The binder covers an exposed strand of its target, a neighbouring loop and one face of a helix. The target is a methionyl/leucyl tRNA synthetase domain-containing protein from Kosmotoga, and the binder is a nanobody whose CDR3 pairs with that strand, backbone to backbone.

Target sequence: MFALHVKCPHCFKNLMNSKELIDDHPSIQLNVSHGDYHGTIWMSAVYGSYSYTMTFEIPDGEIAEFFCPHCGHSLIGDVVCPECSTKTVKLELEKGGFVHFCPRKGCKGHLITFDSRNSLIEEAYKHYQYMEPEED

Starting nanobody: EVQLVESGGGVVQPGGSLRLSCAASGFTVRNAYIYWYRQAAGIERELIAAIDDWGNIYYVDSVKGRFTISRDNSENTMYLQMNSLRAEDTGLYYCATYRAVGRNIGFIYWGQGTLVTVSS

Folding the sequences together gives this model.
Amino acid sequence: MFALHVKCPHCFKNLMNSKELIDDHPSIQLNVSHGDYHGTIWMSAVYGSYSYTMTFEIPDGEIAEFFCPHCGHSLIGDVVCPECSTKTVKLELEKGGFVHFCPRKGCKGHLITFDSRNSLIEEAYKHYQYMEPEED
Amino acid sequence: EVQLVESGGGVVQPGGSLRLSCAASGFTVRNAYIYWYRQAAGIERELIAAIDDWGNIYYVDSVKGRFTISRDNSENTMYLQMNSLRAEDTGLYYCATYRAVGRNIGFIYWGQGTLVTVSS
Repeated sequence: MFALHVKCPHCFKNLMNSKELIDDHPSIQLNVSHGDYHGTIWMSAVYGSYSYTMTFEIPDGEIAEFFCPHCGHSLIGDVVCPECSTKTVKLELEKGGFVHFCPRKGCKGHLITFDSRNSLIEEAYKHYQYMEPEED
Repeated sequence: EVQLVESGGGVVQPGGSLRLSCAASGFTVRNAYIYWYRQAAGIERELIAAIDDWGNIYYVDSVKGRFTISRDNSENTMYLQMNSLRAEDTGLYYCATYRAVGRNIGFIYWGQGTLVTVSS
């Protein structure tokens, strides 16, 4: 198992919360909204885990909106979910690359991507080679 | 060496049409995820259309019914047909492909972009 360390792709501030542990690891903390409800989500940073704590409930199949807790910018990204084609939430990996997760409640779709225009392709692959889960 | 080269951008009047091409080398467009993005000045790049390896297609609502994404496997080329163009469609248009190297992990390769200007 491998733990993700993520930052906001807009303001570059750390999104890890060491005071709120999920799977015995600092969680990823984001602001979240759905309809008139606004709150906070703490998601497991352990790759392959879908554990989270959230301040309100979202019905299955419904799409939530996610925001950086530091700068308030929407985290809607630029790739689609491989499972349902919804635009994904995009977070930047501390050591390069991006993780994209589906904002639809109950969907486990996700991607890790590296931008080929960066000369860091081989370094990014080396850092994340342990992240290829068999039972994802 | 994966390369994507866009062409077909230009200046067009509102209501006009353009077809963008994206010539691919170093991989085949068959069974590739193909994306088109646009970036207006001062705005973040946005995904506007995608086609998967089975031919399932995504369009953002603002272009649905006006834009058509496609690929030509024999020419190894991707296309974006843009009809009924509006001033809001002005921007730099990129094609891109996602190539997996493992389960749920891979690389996005980008073209250089081609400029579309819709002027009244």

Residues are numbered sequentially along each chain, not by an antibody scheme. All structures and changes in binding here come from computation, not measurement. The baseline is the best design so far.

## Trial 1: Binder position 104

The binder's Asn104 rests against target His110 and hydrogen-bonds to the backbone there and at Ile112. Which ranks higher, the baseline or a variant with glutamate in place of Asn104?

The baseline is predicted to bind far more strongly. The variant cannot be placed reliably on the target, perhaps because glutamate's side chain cannot donate a hydrogen bond as asparagine's does.

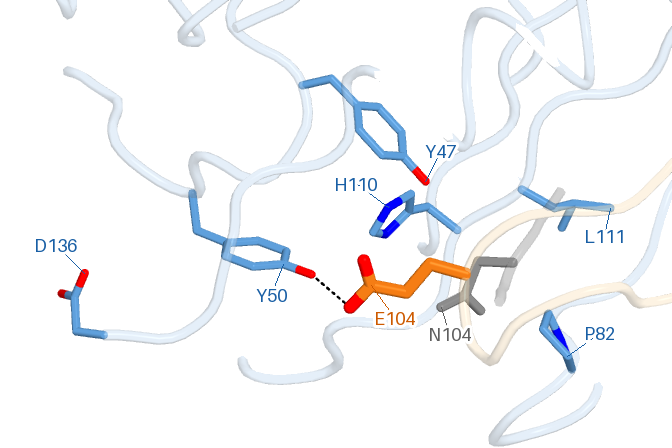
Glutamate (orange) in place of Asn104 (gray), with target residues including His110 and Leu111 in blue. Only one of the repeated predictions is pictured each time, with dashes for its possible hydrogen bonds; the text follows the consensus of the predictions, so the two can differ.

## Trial 2: Binder position 54

Trp54, in CDR2, has no consistent contact with the target. Is asparagine in place of Trp54 predicted to strengthen binding?

Yes, it appears stronger, and the mutation is kept. Asn54 has no consistent contact either, but binder Tyr33 and Tyr35 now meet target Pro82 and Val80, and binder Asp52 hydrogen-bonds to target Ser85. Removing the bulky ring may let neighbouring residues settle closer.

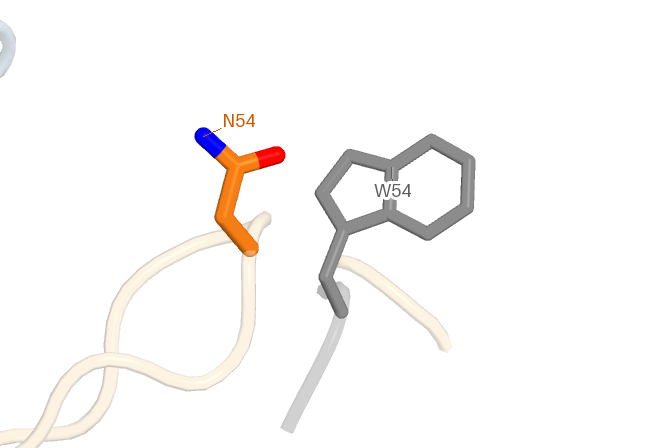
Asparagine in place of Trp54, with no target residue near enough to draw.

## Trial 3: Binder position 50

The binder's Ala50 also lacks a steady partner. What does arginine in place of Ala50 do to binding?

Predicted binding falls sharply, and no dependable binding pose emerges. A long, charged side chain probably has too little room beside the target's loop.

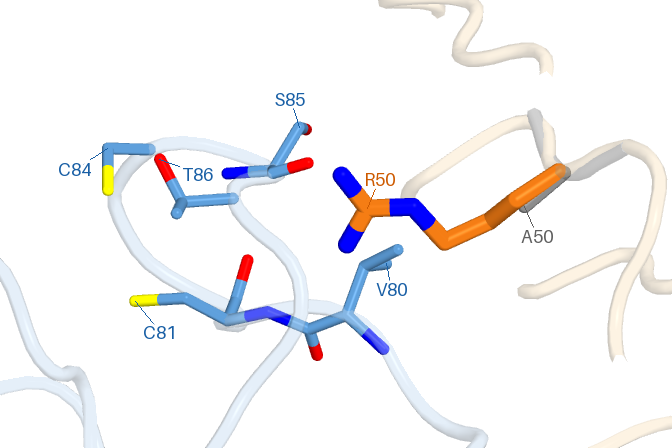
Arginine in place of Ala50, overlaid on the baseline pose, near target Val80, Cys81 and Ser85.

## Trial 4: Binder positions 52, 101 and 107

This trial puts tyrosine in place of Asp52, serine in place of Val101 and tyrosine in place of Phe107. Asp52 hydrogen-bonds to target Ser85, Val101 touches target Tyr125, and Phe107 lies against target Phe114, Ser116 and Tyr125. Does binding tighten or loosen?

It loosens greatly in the prediction. With no trustworthy pose and three simultaneous mutations, the cause cannot be assigned.

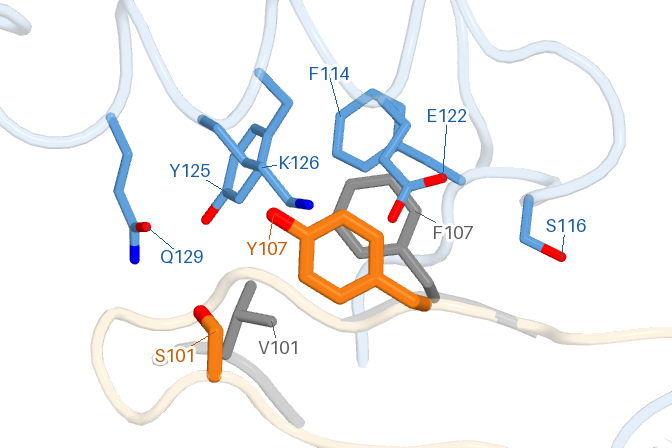
Tyrosine in place of Phe107 and serine in place of Val101, overlaid on the baseline pose, near target Phe114 and Tyr125.

## Trial 5: Binder position 105

The binder's Ile105 sits against target Ile112 and Tyr125. How does phenylalanine in place of Ile105 affect binding?

It impairs predicted binding. The ring touches target Ile112, Phe114 and Tyr128, so contacts alone do not explain the loss. Its flat shape may fit less well than a branched chain.

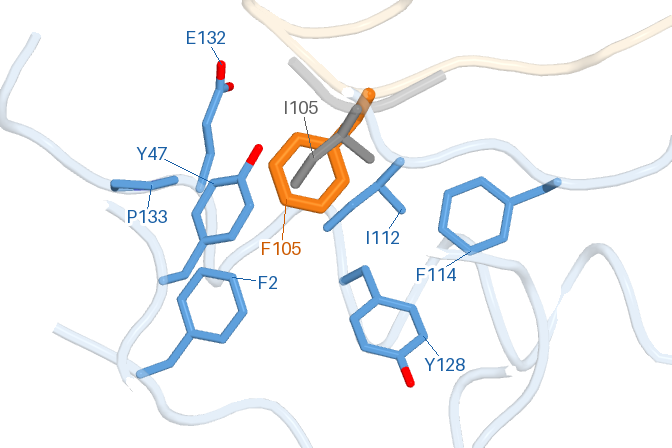
Phenylalanine in place of Ile105, among target Ile112, Phe114 and Tyr128.

## Trial 6: Binder position 105

With glutamate in place of Ile105, the side chain beside target Ile112 and Tyr125 becomes charged. Which binds more strongly, variant or baseline?

The baseline, by a wide predicted margin. Glutamate still reaches target Ile112 but lies near target Glu132. Repulsion and the cost of burying a charge probably both contribute.

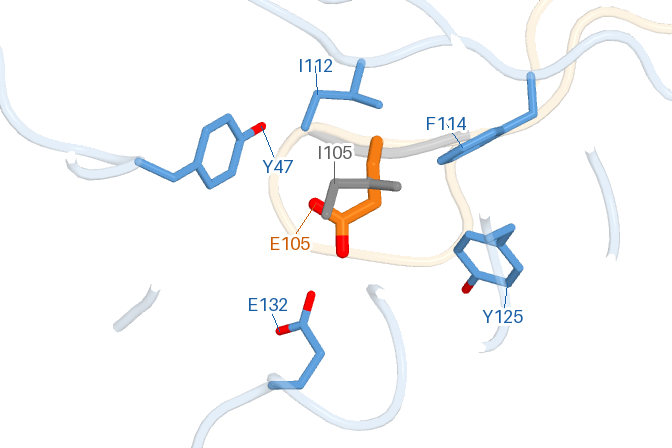
Glutamate in place of Ile105, near target Ile112, Tyr125 and Glu132.

## Trial 7: Binder position 58

Tyr58, in CDR2, leans on target Val80 and Lys87. Is phenylalanine in place of Tyr58 expected to bind more strongly?

No, it looks comparable, and tyrosine stays. The ring keeps target Val80 but leaves Lys87, and other binder residues lose contacts with target Tyr47, Pro82 and Ser85. The ring seems to matter more than its hydroxyl.

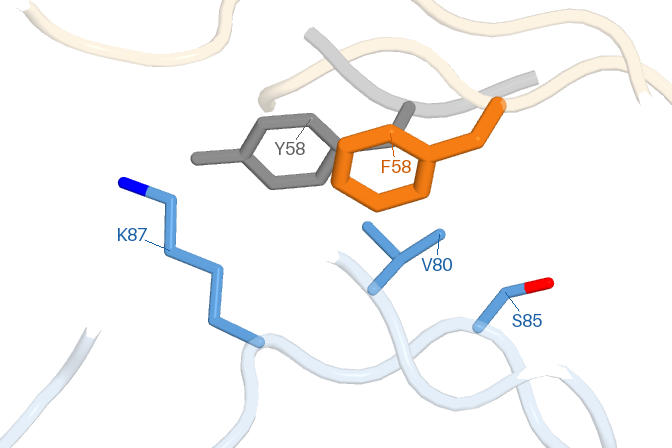
Phenylalanine in place of Tyr58, beside target Val80, Ser85 and Lys87.

## Trial 8: Binder position 52

The binder's Asp52 hydrogen-bonds to target Ser85. With asparagine in place of Asp52, is binding tighter or looser?

Tighter, as modelled, and Asn52 joins the baseline. It keeps that bond and adds one to the backbone of target Cys81, plausibly because an amide can donate a hydrogen bond where a carboxylate cannot. This apparently outweighs contacts lost elsewhere with target Val80 and Tyr47.

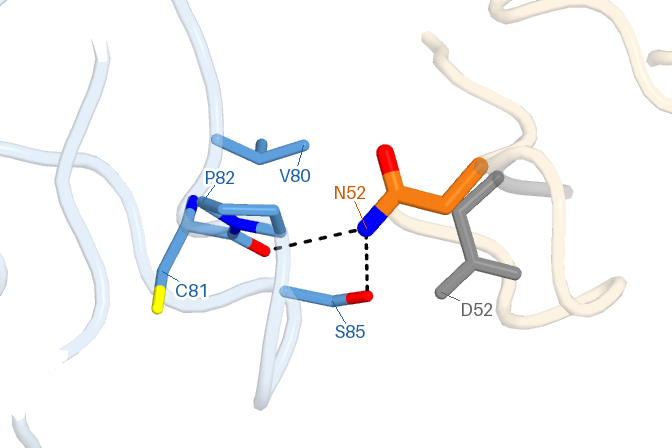
Asparagine in place of Asp52, beside target Cys81, Pro82 and Ser85.

## Trial 9: Binder positions 98, 102 and 103

CDR3 receives asparagine in place of Tyr98, leucine in place of Gly102 and serine in place of Arg103. Tyr98 covers target Leu111 and Thr113, Gly102 grazes target Tyr125, and Arg103 brushes target Tyr47, Glu132 and Pro133. What follows for binding?

Computed binding is greatly reduced, with no convincing pose. Losing the ring against the strand could be responsible, but so could losing glycine's flexibility or arginine's charge.

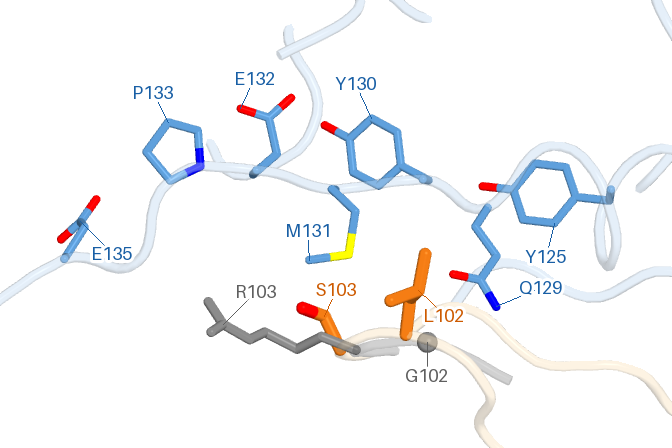
Serine in place of Arg103 and leucine in place of Gly102, near target Tyr125, Glu132 and Pro133.

## Trial 10: Binder position 105

In the current baseline, Ile105 nestles against target Ile112 and Phe114. Does glycine in place of Ile105 tighten or loosen binding?

It is predicted to loosen it severely. Glycine only skims target Tyr47 and His110, and the nanobody shifts: its Arg45 gains a salt bridge with target Asp78, while its Asn52 loses target Ser85. Isoleucine likely anchors CDR3 on this hydrophobic patch.

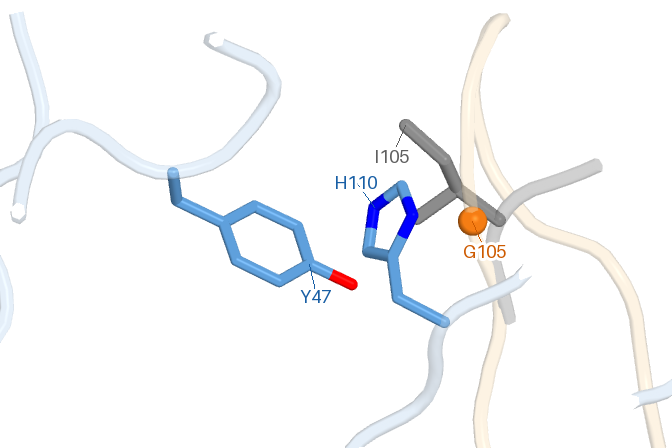
Glycine in place of Ile105, with the earlier binder overlaid on the new pose, near target Tyr47 and His110.

## Trial 11: Binder positions 58, 103 and 108

This variant has isoleucine in place of Tyr58, histidine in place of Arg103 and histidine in place of Ile108. Tyr58 meets target Val80 and Lys87, and Arg103 lightly touches target Tyr47, Glu132 and Pro133. Ile108 rests on target Thr113 while its backbone bonds to target Phe114 and Ser116. What is the effect?

Modelled binding is badly impaired. Ile58 touches target Val80 and Ser85, His103 meets target Pro133, and His108 keeps the backbone bonds but leaves target Thr113. Binder Asn52 also loses target Ser85. Poorer packing may be the cause, though no mutation is isolated.

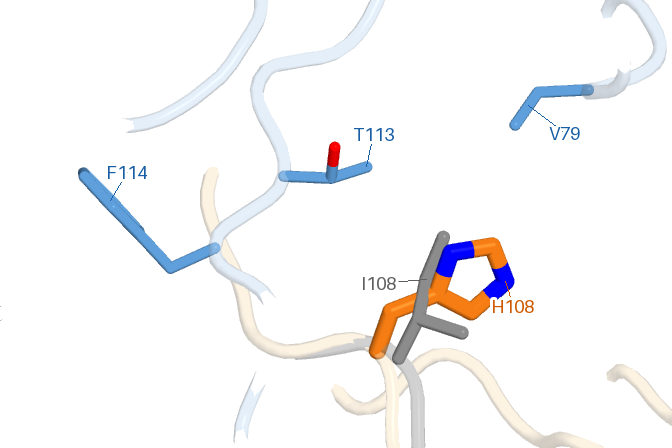
Histidine in place of Ile108, near target Val79, Thr113 and Phe114.

## Trial 12: Binder positions 101, 107 and 108

Here CDR3 has arginine in place of Val101, arginine in place of Phe107 and leucine in place of Ile108. Val101 touches and hydrogen-bonds to target Tyr125, Phe107 contacts target Phe114, Ser116, Ile121 and Tyr125, and Ile108 lies along the strand at target Thr113. Which ranks higher, variant or baseline?

The variant is predicted to bind more strongly, and all three mutations carry forward. Arg101 grazes target Gln129, Pro133, Glu134 and Glu135. Arg107 forms a salt bridge with target Glu122 and stays against Tyr125, while the binder's Leu108 preserves isoleucine's contacts. Positive charge may suit this acidic region, but the gain belongs to the set.

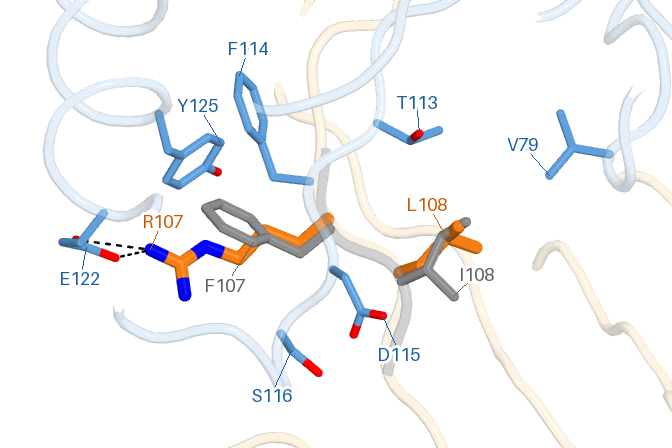
Leucine in place of Ile108 and arginine in place of Phe107, near target Thr113, Glu122 and Tyr125.

## Trial 13: Binder position 58

The binder's Tyr58 still lies against target Val80 and Lys87. Is asparagine in place of Tyr58 predicted to bind more strongly?

No, it appears weaker. Asn58 hydrogen-bonds to the backbone of target Ser85 but gives up both packing contacts. Since phenylalanine is tolerated, the missing ring is the likely cause.

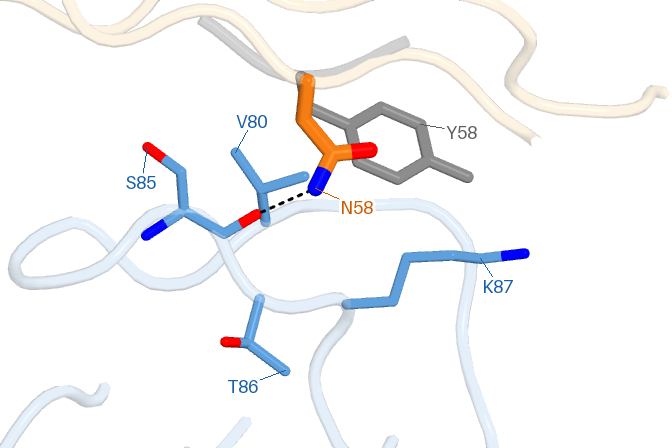
Asparagine in place of Tyr58, beside target Val80, Ser85 and Lys87.

## Trial 14: Binder position 98

The binder's Tyr98 covers target Leu111 and Thr113 and now hydrogen-bonds to the backbone of target Ile112. What does tryptophan in place of Tyr98 mean for binding?

Predicted binding is essentially unaltered, so tyrosine remains. Tryptophan makes the same contacts, suggesting that either aromatic hydrogen-bond donor serves.

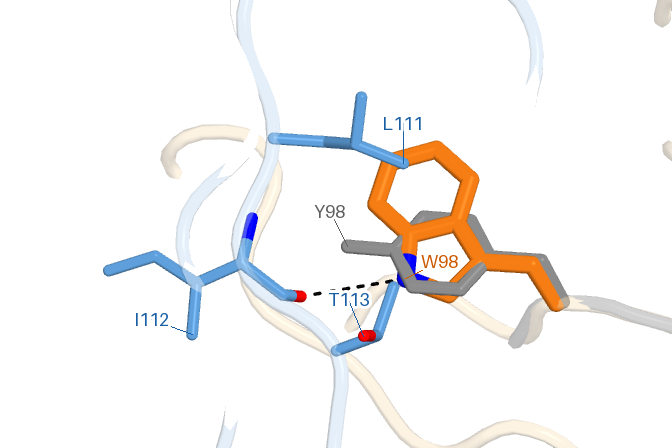
Tryptophan in place of Tyr98, against target Leu111, Ile112 and Thr113.

## Trial 15: Binder position 107

The binder's Arg107 pairs with target Glu122 and touches target Tyr125. Does phenylalanine in place of Arg107 help or hurt?

Neither, by the prediction, and arginine stays. Phenylalanine trades the salt bridge for packing against target Phe114, Ser116 and Ile121, keeping Tyr125. This even exchange suggests that the gain in trial 12 owes more to binder Arg101, Leu108 or both.

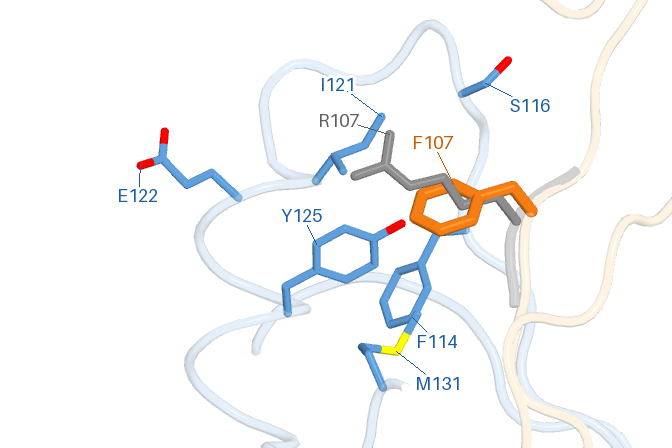
Phenylalanine in place of Arg107, among target Phe114, Ile121, Glu122 and Tyr125.

## What the target asks of a binder

The best design comes from trial 12 and carries Asn52, Asn54, Arg101, Arg107 and Leu108. It is predicted to bind far better than the start, with moderate confidence in its modelled interface.

Final sequence: EVQLVESGGGVVQPGGSLRLSCAASGFTVRNAYIYWYRQAAGIERELIAAINDNGNIYYVDSVKGRFTISRDNSENTMYLQMNSLRAEDTGLYYCATYRARGRNIGRLYWGQGTLVTVSS

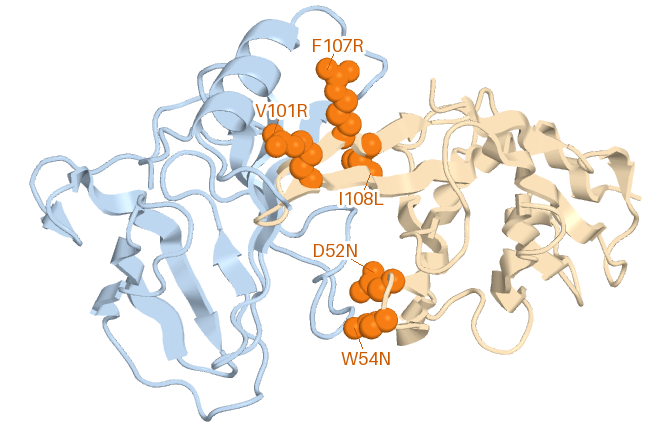
The final complex, with the target pale blue, the binder pale orange and side chains that differ from the start as orange spheres.

The predictions favor a CDR3 whose backbone at positions 104, 106 and 108 pairs with the target from Ile112 to Ser116. Along it they favor asparagine at 104, isoleucine at 105 and an aliphatic side chain at 108, supported by tyrosine or tryptophan at 98. Facing the helix, binder position 107 accepts arginine or phenylalanine, and arginine at 101 may help near the target's acidic tail.

Against the target's loop, they favor an aromatic ring at binder position 58 and asparagine at 52, with asparagine over tryptophan at nearby 54. They disfavor arginine at 50, asparagine at 58, glutamate at 104 or 105, and either an aromatic ring or a missing side chain at 105.